The target is a DUF6950 family protein from Endozoicomonas.

Target sequence: MRNHNWHVDLAHFIEERRHRPFVWGEHDCCLFCADAAVLTCGTDPAEPYRGRYDDEPGAWQALKDYGDGTIAGAWSKCFDEIEVRQIQRGDVCLFEANPAAELPQARHACALSFGSRLWVVTPGDGGLRTLPLSSAVKAWRVE

Starting nanobody, numbered sequentially along the chain: QVQLQESGGGLVQPGGSLRLSCAASGTTYRLVSAGWYRQAPGKERELVASIYSGGNTKYAESVEGRFTISRDNVKNTLYLQMNSLKPEDTAMYYCRDKITNSWGQGTQVTVSS

Modelled complex:
């Protein structure tokens, strides 16, 4: 169940994060979305993984060590999957970020739905980016 | 927004102990990724200890074995137990909620003979 002021809280959260640089294990695509879920409904899909990694190989190892090896599994453990056309503000999805990645689980990244866009933390120097909602390939109702 | 208030600082002799508290209000009910930081005069603020939602912790090398971070989720309060204090631990100590990037106003710890 979402907090009473969740939409105001999410707006402030996105603005505070807008220019924050990507850091594995602190501010990455999955932790950004998990932080949003904690803020909106108090549920933490990243609970088993926080503090367990500080680089990309470590992130994938943590998924195997503390979960089922997939980002989707972490989200499905906490929330119901929905069809991508049902995405609403505050929901989380996967999009195809790196289709050429050797590891299948590394081909997708998390995004947060807000303001009719998907919000994404990607590696690089530039803070949050947005993508159209049509980029989503798998989604969960965050409530 | 999250409001954080530190307490428990003070003047203590080398080898002594203090327990800092950080009370959180206005948050989503749980400090998920949180920590204690300190800043000595003329130095940059540095991480002292972190605690995560699963209960695991990390410590700065300079305090490991002497300091213990903990959390009471019912009271929504973060603690730092500081043992075997040294003059080098003298600093203003701050708590931080990493989700909202909220900071307390700090509590002074002074270790002197």
């Amino acid at each position: 169940m979402r907090n009473h002021n969740w939409h105001v809280d999410l707006a402030h959260f996105i603005e505070e994060r807008r220019h924050r640089p990507f850091v594995w294990g602190e501010h990455d695509c999955c932790l950004f979305c998990a932080d949003a879920a904690v803020l909106t409904c108090g549920t933490d899909p990243a609970e088993p993984y926080r503090g367990r990694y500080d680089d990309e190989p470590g992130a994938w190892q943590a998924l195997k060590d503390y979960g089922d090896g997939t980002i989707a599994g972490a989200w499905s453990k906490c929330f119901d999957e929905i069809e991508v056309r049902q995405i609403q503000r505050g929901d989380v999805c996967l999009f195809e970020a790196n289709p050429a990645a050797e590891l299948p689980q590394a081909r997708h990244a998390c995004a947060l739905s807000f303001g009719s866009r998907l919000w994404v933390v990607t590696p690089g120097d530039g803070g949050l980016r947005t993508l159209p909602l049509s980029s989503a390939v798998k989604a969960w109702r965050v409530e | 927004q999250v409001q954080l208030q530190e307490s428990g600082g003070g003047l203590v002799q080398p080898g002594g102990s203090l327990r800092l508290s950080c009370a959180a209000s206005g948050t989503t009910y749980r400090l998920v990724s949180a920590g204690w930081y300190r800043q000595a005069p003329g130095k940059e603020r540095e991480l002292v200890a972190s605690i995560y939602s699963g209960g695991n912790t990390k410590y700065a090398e300079s305090v490991e074995g002497r300091f213990t971070i903990s959390r009471d989720n019912v009271k929504n309060t973060l603690y730092l137990q500081m043992n075997s204090l040294k003059p080098e631990d003298t600093a203003m100590y701050y708590c931080r909620d990493k989700i909202t990037n909220s900071w307390g106003q700090g509590t002074q710890v002074t270790v002197s003979s």

All structures and outcomes here are computed predictions, and none has been measured in a laboratory.

The first variant, R96Y in CDR3, is predicted to bind worse than the starting design. Tyrosine removes a positive charge near the target's Arg20, but only grazes that residue. Meanwhile, binder Asn101 switches its hydrogen bond from target Glu16 to Arg17. Relieving an apparent repulsion is evidently not enough, and the starting design remains the template for further replacements.

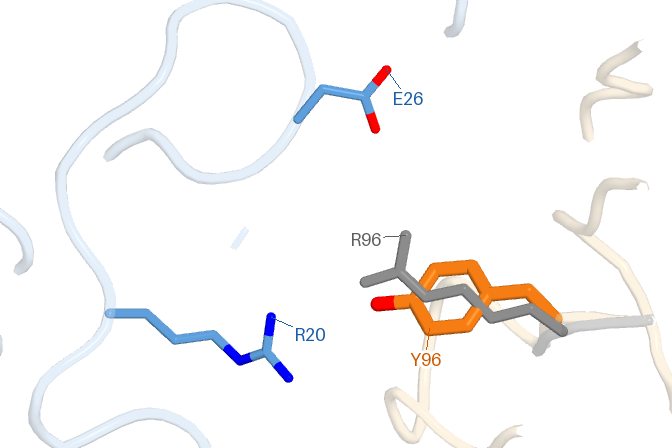
R96Y near target Arg20 and Glu26, with the old side chain gray, the new one orange and target residues blue. Dashes in these pictures mark polar contacts in a single prediction; the description keeps to bonds found in a majority of the models.

G54N, in CDR2, is expected to help. Glycine hardly reaches the target's Glu47, whereas asparagine rests against it and hydrogen-bonds to the backbone of target Glu47 and Arg50. Binder Tyr29 also gains contact with target Val38. The amide plausibly suits this loop's exposed backbone, and the variant becomes the template.

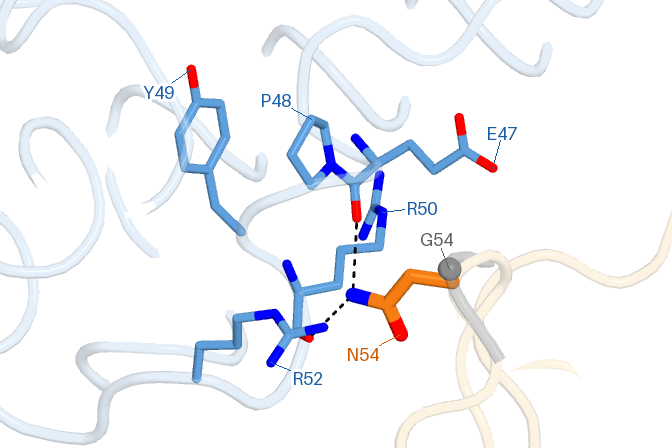
G54N beside target Glu47, Pro48, Tyr49, Arg50 and Arg52.

Together, S53D in CDR2 and I99Y in CDR3 are predicted to destabilize the complex severely. No reliable binding arrangement emerges. In the template, Ser53 hydrogen-bonds to target Asp44, while Ile99 lies against target Asp35 and Leu39 and makes a backbone hydrogen bond to Arg17. Aspartate might repel Asp44, or tyrosine might be too bulky, but the effects cannot be separated. Neither is kept.

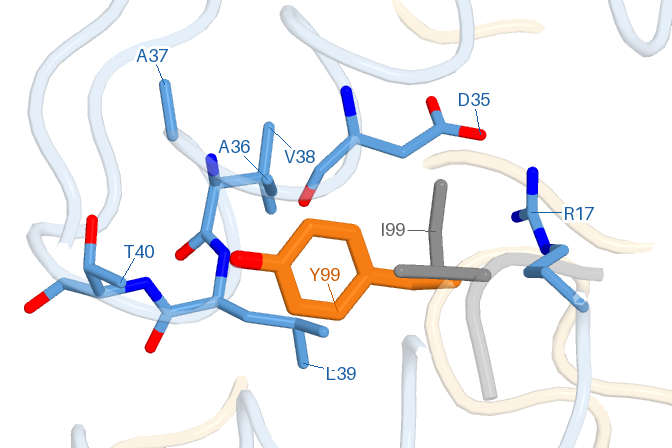
I99Y laid onto the template's pose, near target Arg17, Asp35, Val38 and Leu39.

The CDR1 replacement A34V is computed to be favorable. Neither alanine nor valine makes lasting contact with the target, but binder Ile99 now also touches target Val38. The larger side chain may act indirectly, by adjusting how the binding loops sit. Val34 joins Asn54 in the template.

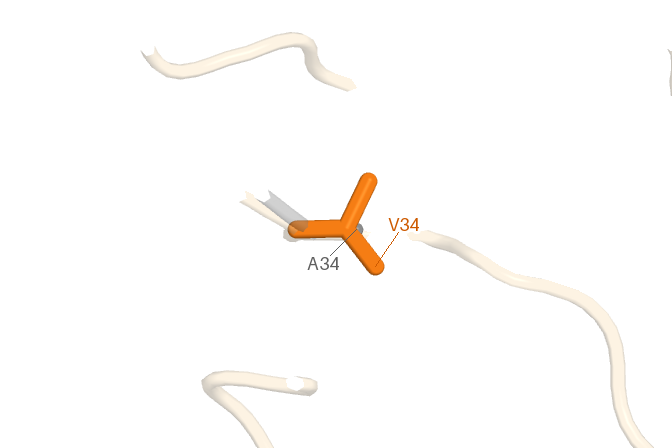
A34V, with no target residue close enough to be drawn.

V32W, also in CDR1, is expected to hurt badly. Valine nestles against the target's Val38 and Arg50. Tryptophan keeps Val38 but trades Arg50 for Gly42, and binder Ile99 loses its own contact with Val38. The large indole probably crowds this shared patch, so Val32 stays.

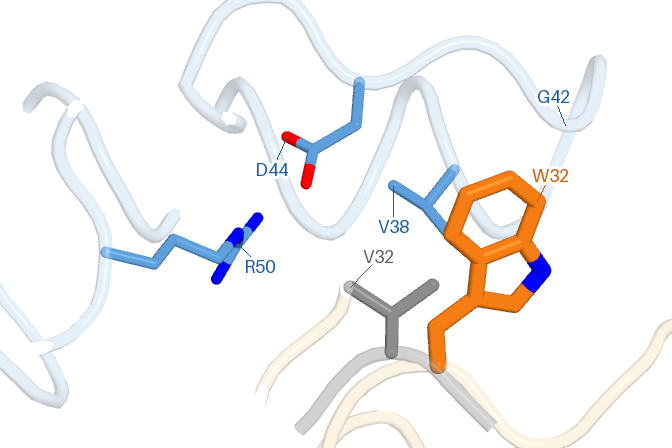
V32W among target Val38, Gly42, Asp44 and Arg50.

With K98S in CDR3, the nanobody is predicted to bind far worse. Serine preserves the backbone hydrogen bond to target Arg17 but cannot reproduce lysine's salt bridge with target Glu26. Binder Tyr52 also loses a hydrogen bond to Glu26, while binder Lys58 and Ile99 slip away from target Gly51 and Leu39, respectively. The long, positive side chain seems to steady the wider interface and is retained.

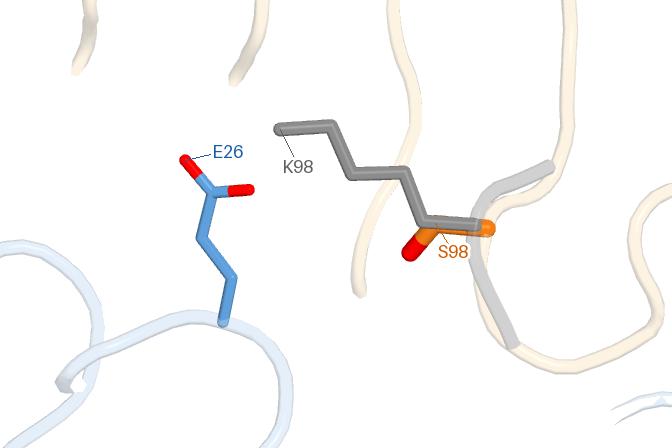
K98S beside target Glu26.

S33D, in CDR1, is predicted to leave binding about the same. Serine brushes the target's Glu26 and Arg50, while aspartate has no persistent partner. Binder Lys58 loses contact with target Gly51, and binder Lys98 loses both its salt bridge and its backbone hydrogen bond. The contacts do not explain why these losses cost so little. The template is unchanged.

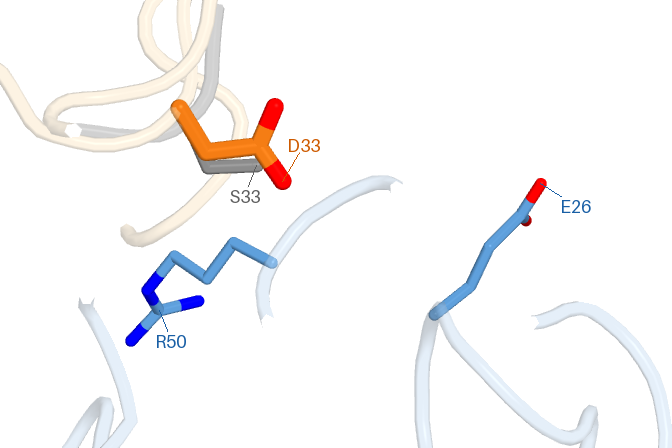
S33D near target Glu26 and Arg50.

Combining S33D with the reversion N54G is predicted to stabilize the complex. Asp33 only skims target Arg50, and Gly54 gives up asparagine's hydrogen bonds, but binder Ser53 now settles against target Glu47. Binder Val32, Tyr52 and Lys98 lose their respective links to target Arg50, Glu26 and Arg17, so the contacts offer no clear reason for the gain.

Since S33D alone was neutral and Asn54 helped earlier, the value of these replacements appears to depend on their surroundings. This variant becomes the template, carrying Asp33 and Val34 with glycine restored at position 54.

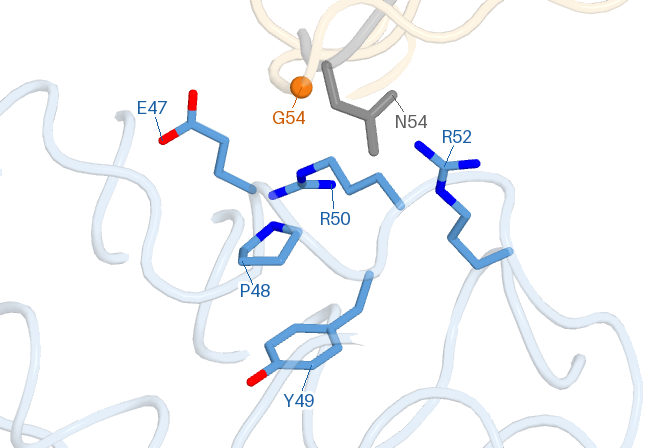
N54G beside target Glu47, Pro48, Tyr49, Arg50 and Arg52.

Y52E, in CDR2, is computed to be highly unfavorable. The template's tyrosine lies against target Arg50 and Gly51, but with glutamate the nanobody finds no convincing placement. A negative charge near arginine may look attractive, yet it apparently cannot substitute for the ring's broad surface. Tyr52 stays.

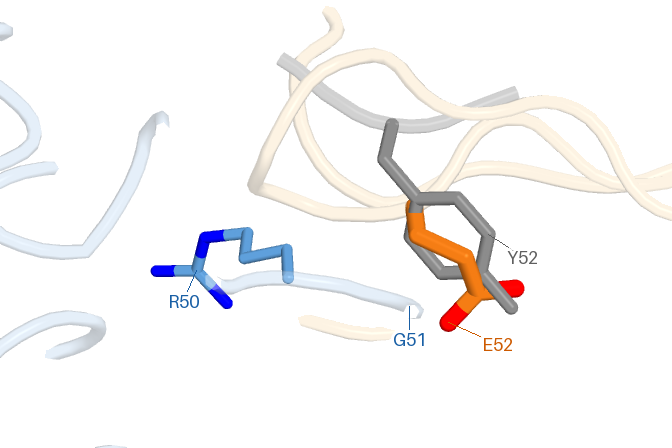
Y52E laid onto the template's pose, beside target Arg50 and Gly51.

The opposite charge, Y52R, is expected to hurt greatly. The modelled complex is again too uncertain for its contacts to be read. Arginine could repel the target's Arg50, but poor results with both charges suggest that losing the aromatic ring is the common problem. The template keeps tyrosine.

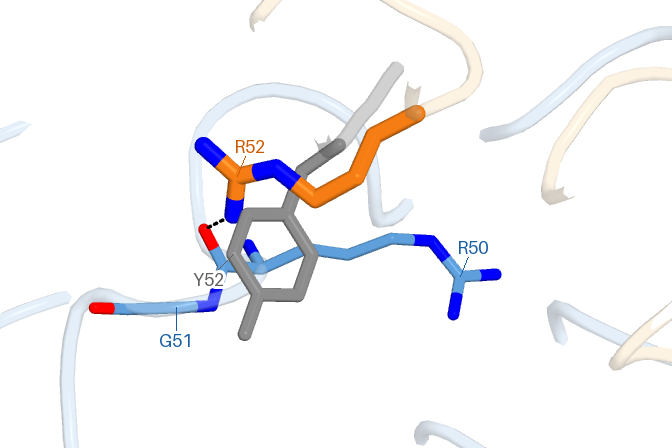
Y52R beside target Arg50 and Gly51.

A variant pairing T28N in CDR1 with I99E in CDR3 is predicted to bind much worse. It has no dependable docking position. In the template, Thr28 hydrogen-bonds to target Asn3, and Ile99 fits against target Asp35, Val38 and Leu39. Glutamate would put a negative charge beside an acid and hydrophobic side chains, a plausible mismatch, though T28N may contribute. Both replacements are dropped.

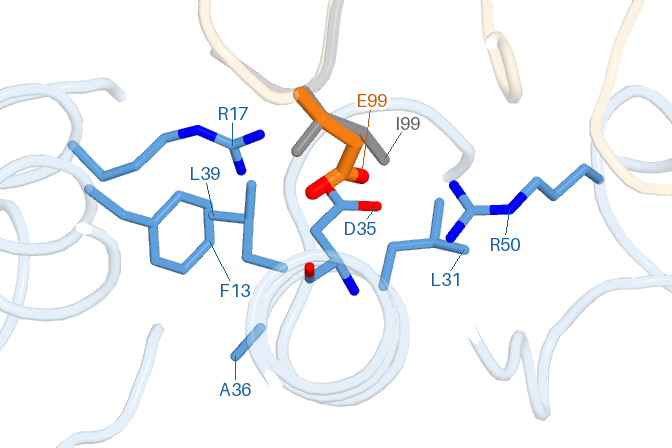
I99E laid onto the template's pose, near target Phe13, Arg17, Asp35 and Leu39.

Y52A is predicted to destabilize the complex substantially. Alanine still touches target Arg50 but no longer reaches Gly51, and binder Asn56 moves its hydrogen bond from the backbone of Arg50 to that of Gly51. With no new charge involved, this strengthens the inference that the ring's surface matters. The variant is set aside.

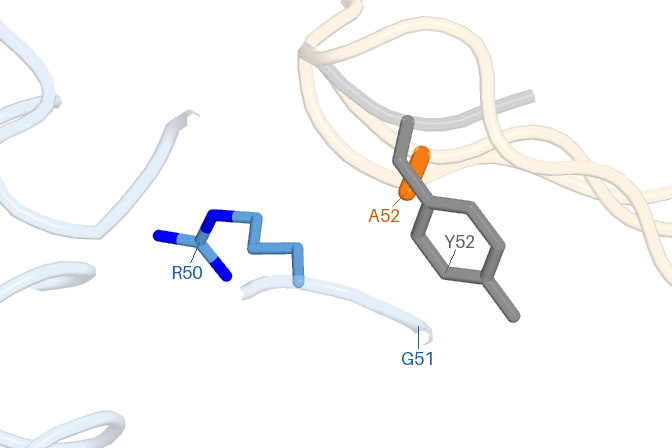
Y52A beside target Arg50 and Gly51.

Making T28V in CDR1 and N56V in CDR2 together is computed to be roughly neutral. Val28 touches target Asn3 in place of threonine's hydrogen bond. Val56 gives up asparagine's bond to the backbone of target Arg50, but keeps contact with Arg52 and adds Gly51. Close packing may compensate for the polar bonds, or the replacements may offset each other. Neither is carried forward.

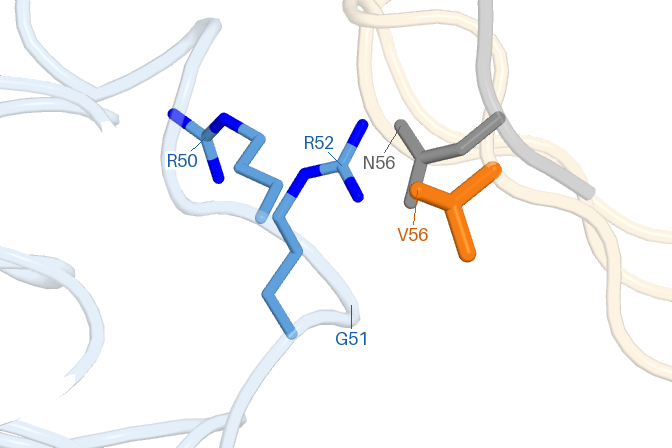
N56V beside target Arg50, Gly51 and Arg52.

For Y52S, the computed effect is strongly unfavorable. Serine touches target Arg50 and hydrogen-bonds to its backbone, and binder Asn56 gains a hydrogen bond to target Arg52. However, both position 52 and binder Lys58 lose contact with target Gly51. The new bonds seemingly cannot make up for the missing ring, and Tyr52 remains.

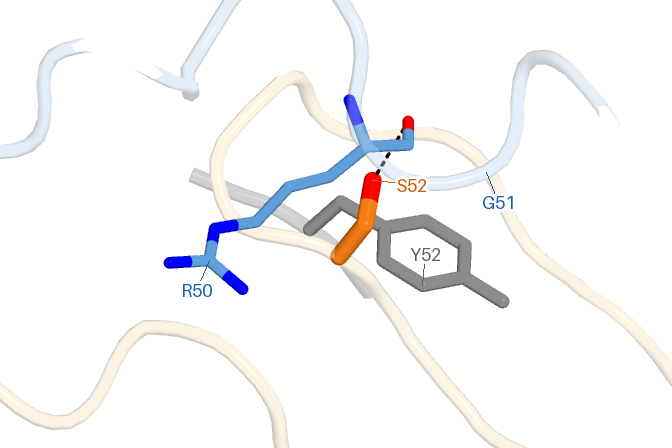
Y52S beside target Arg50 and Gly51.

V32M is expected to make little difference. Methionine maintains valine's contact with target Val38, although binder Ser53 loses touch with target Glu47. A flexible hydrophobic chain appears to fit where rigid tryptophan did not. With no gain, the template keeps Val32.

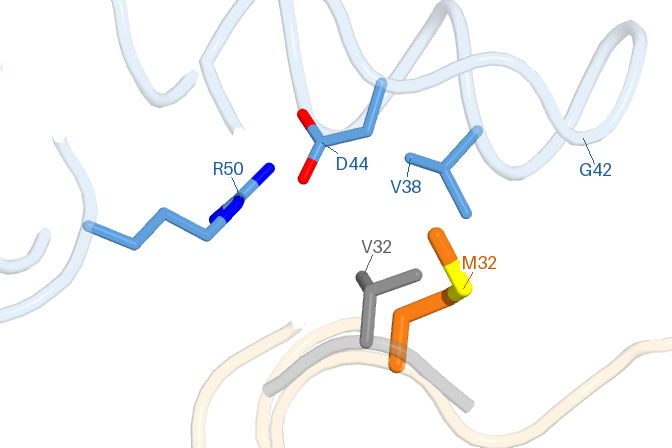
V32M among target Val38, Gly42, Asp44 and Arg50.

The best design differs from the start only by S33D and A34V. It has a confidently modelled interface and is predicted to bind far better, although neither replacement makes substantial contact with the target.

Final sequence: QVQLQESGGGLVQPGGSLRLSCAASGTTYRLVDVGWYRQAPGKERELVASIYSGGNTKYAESVEGRFTISRDNVKNTLYLQMNSLKPEDTAMYYCRDKITNSWGQGTQVTVSS

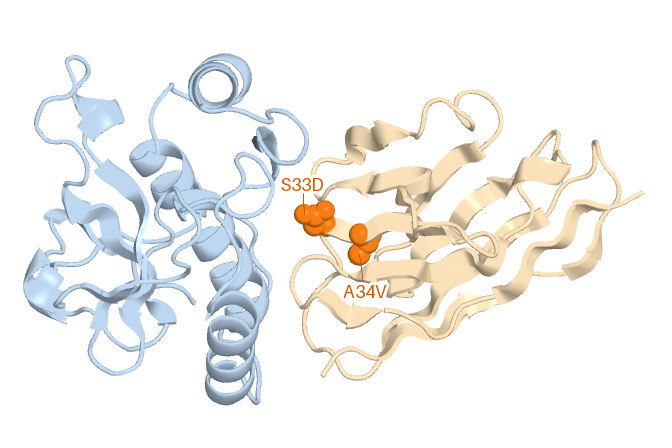
The final complex, with the target pale blue, the binder pale orange and the side chains that differ from the start as orange spheres.

Against this target, the predictions favor a binder with tyrosine at position 52, covering target Arg50 and Gly51, and lysine at 98, within reach of target Glu26. The target's Val38 and Leu39 patch is met by binder Tyr29, a moderately sized hydrophobic residue at 32, and Ile99. Binder Thr28, Ser53, Asn56, Lys58 and Asn101 supply surrounding hydrogen bonds, though positions 28 and 56 tolerate valine together. Behind these contacts, the predictions favor Val34, along with Asp33 paired with Gly54.

They disfavor small or charged residues at binder position 52, tryptophan at 32, serine at 98 and tyrosine at 96. Tyrosine or glutamate at 99 also warrants caution, although each was tried only alongside another replacement.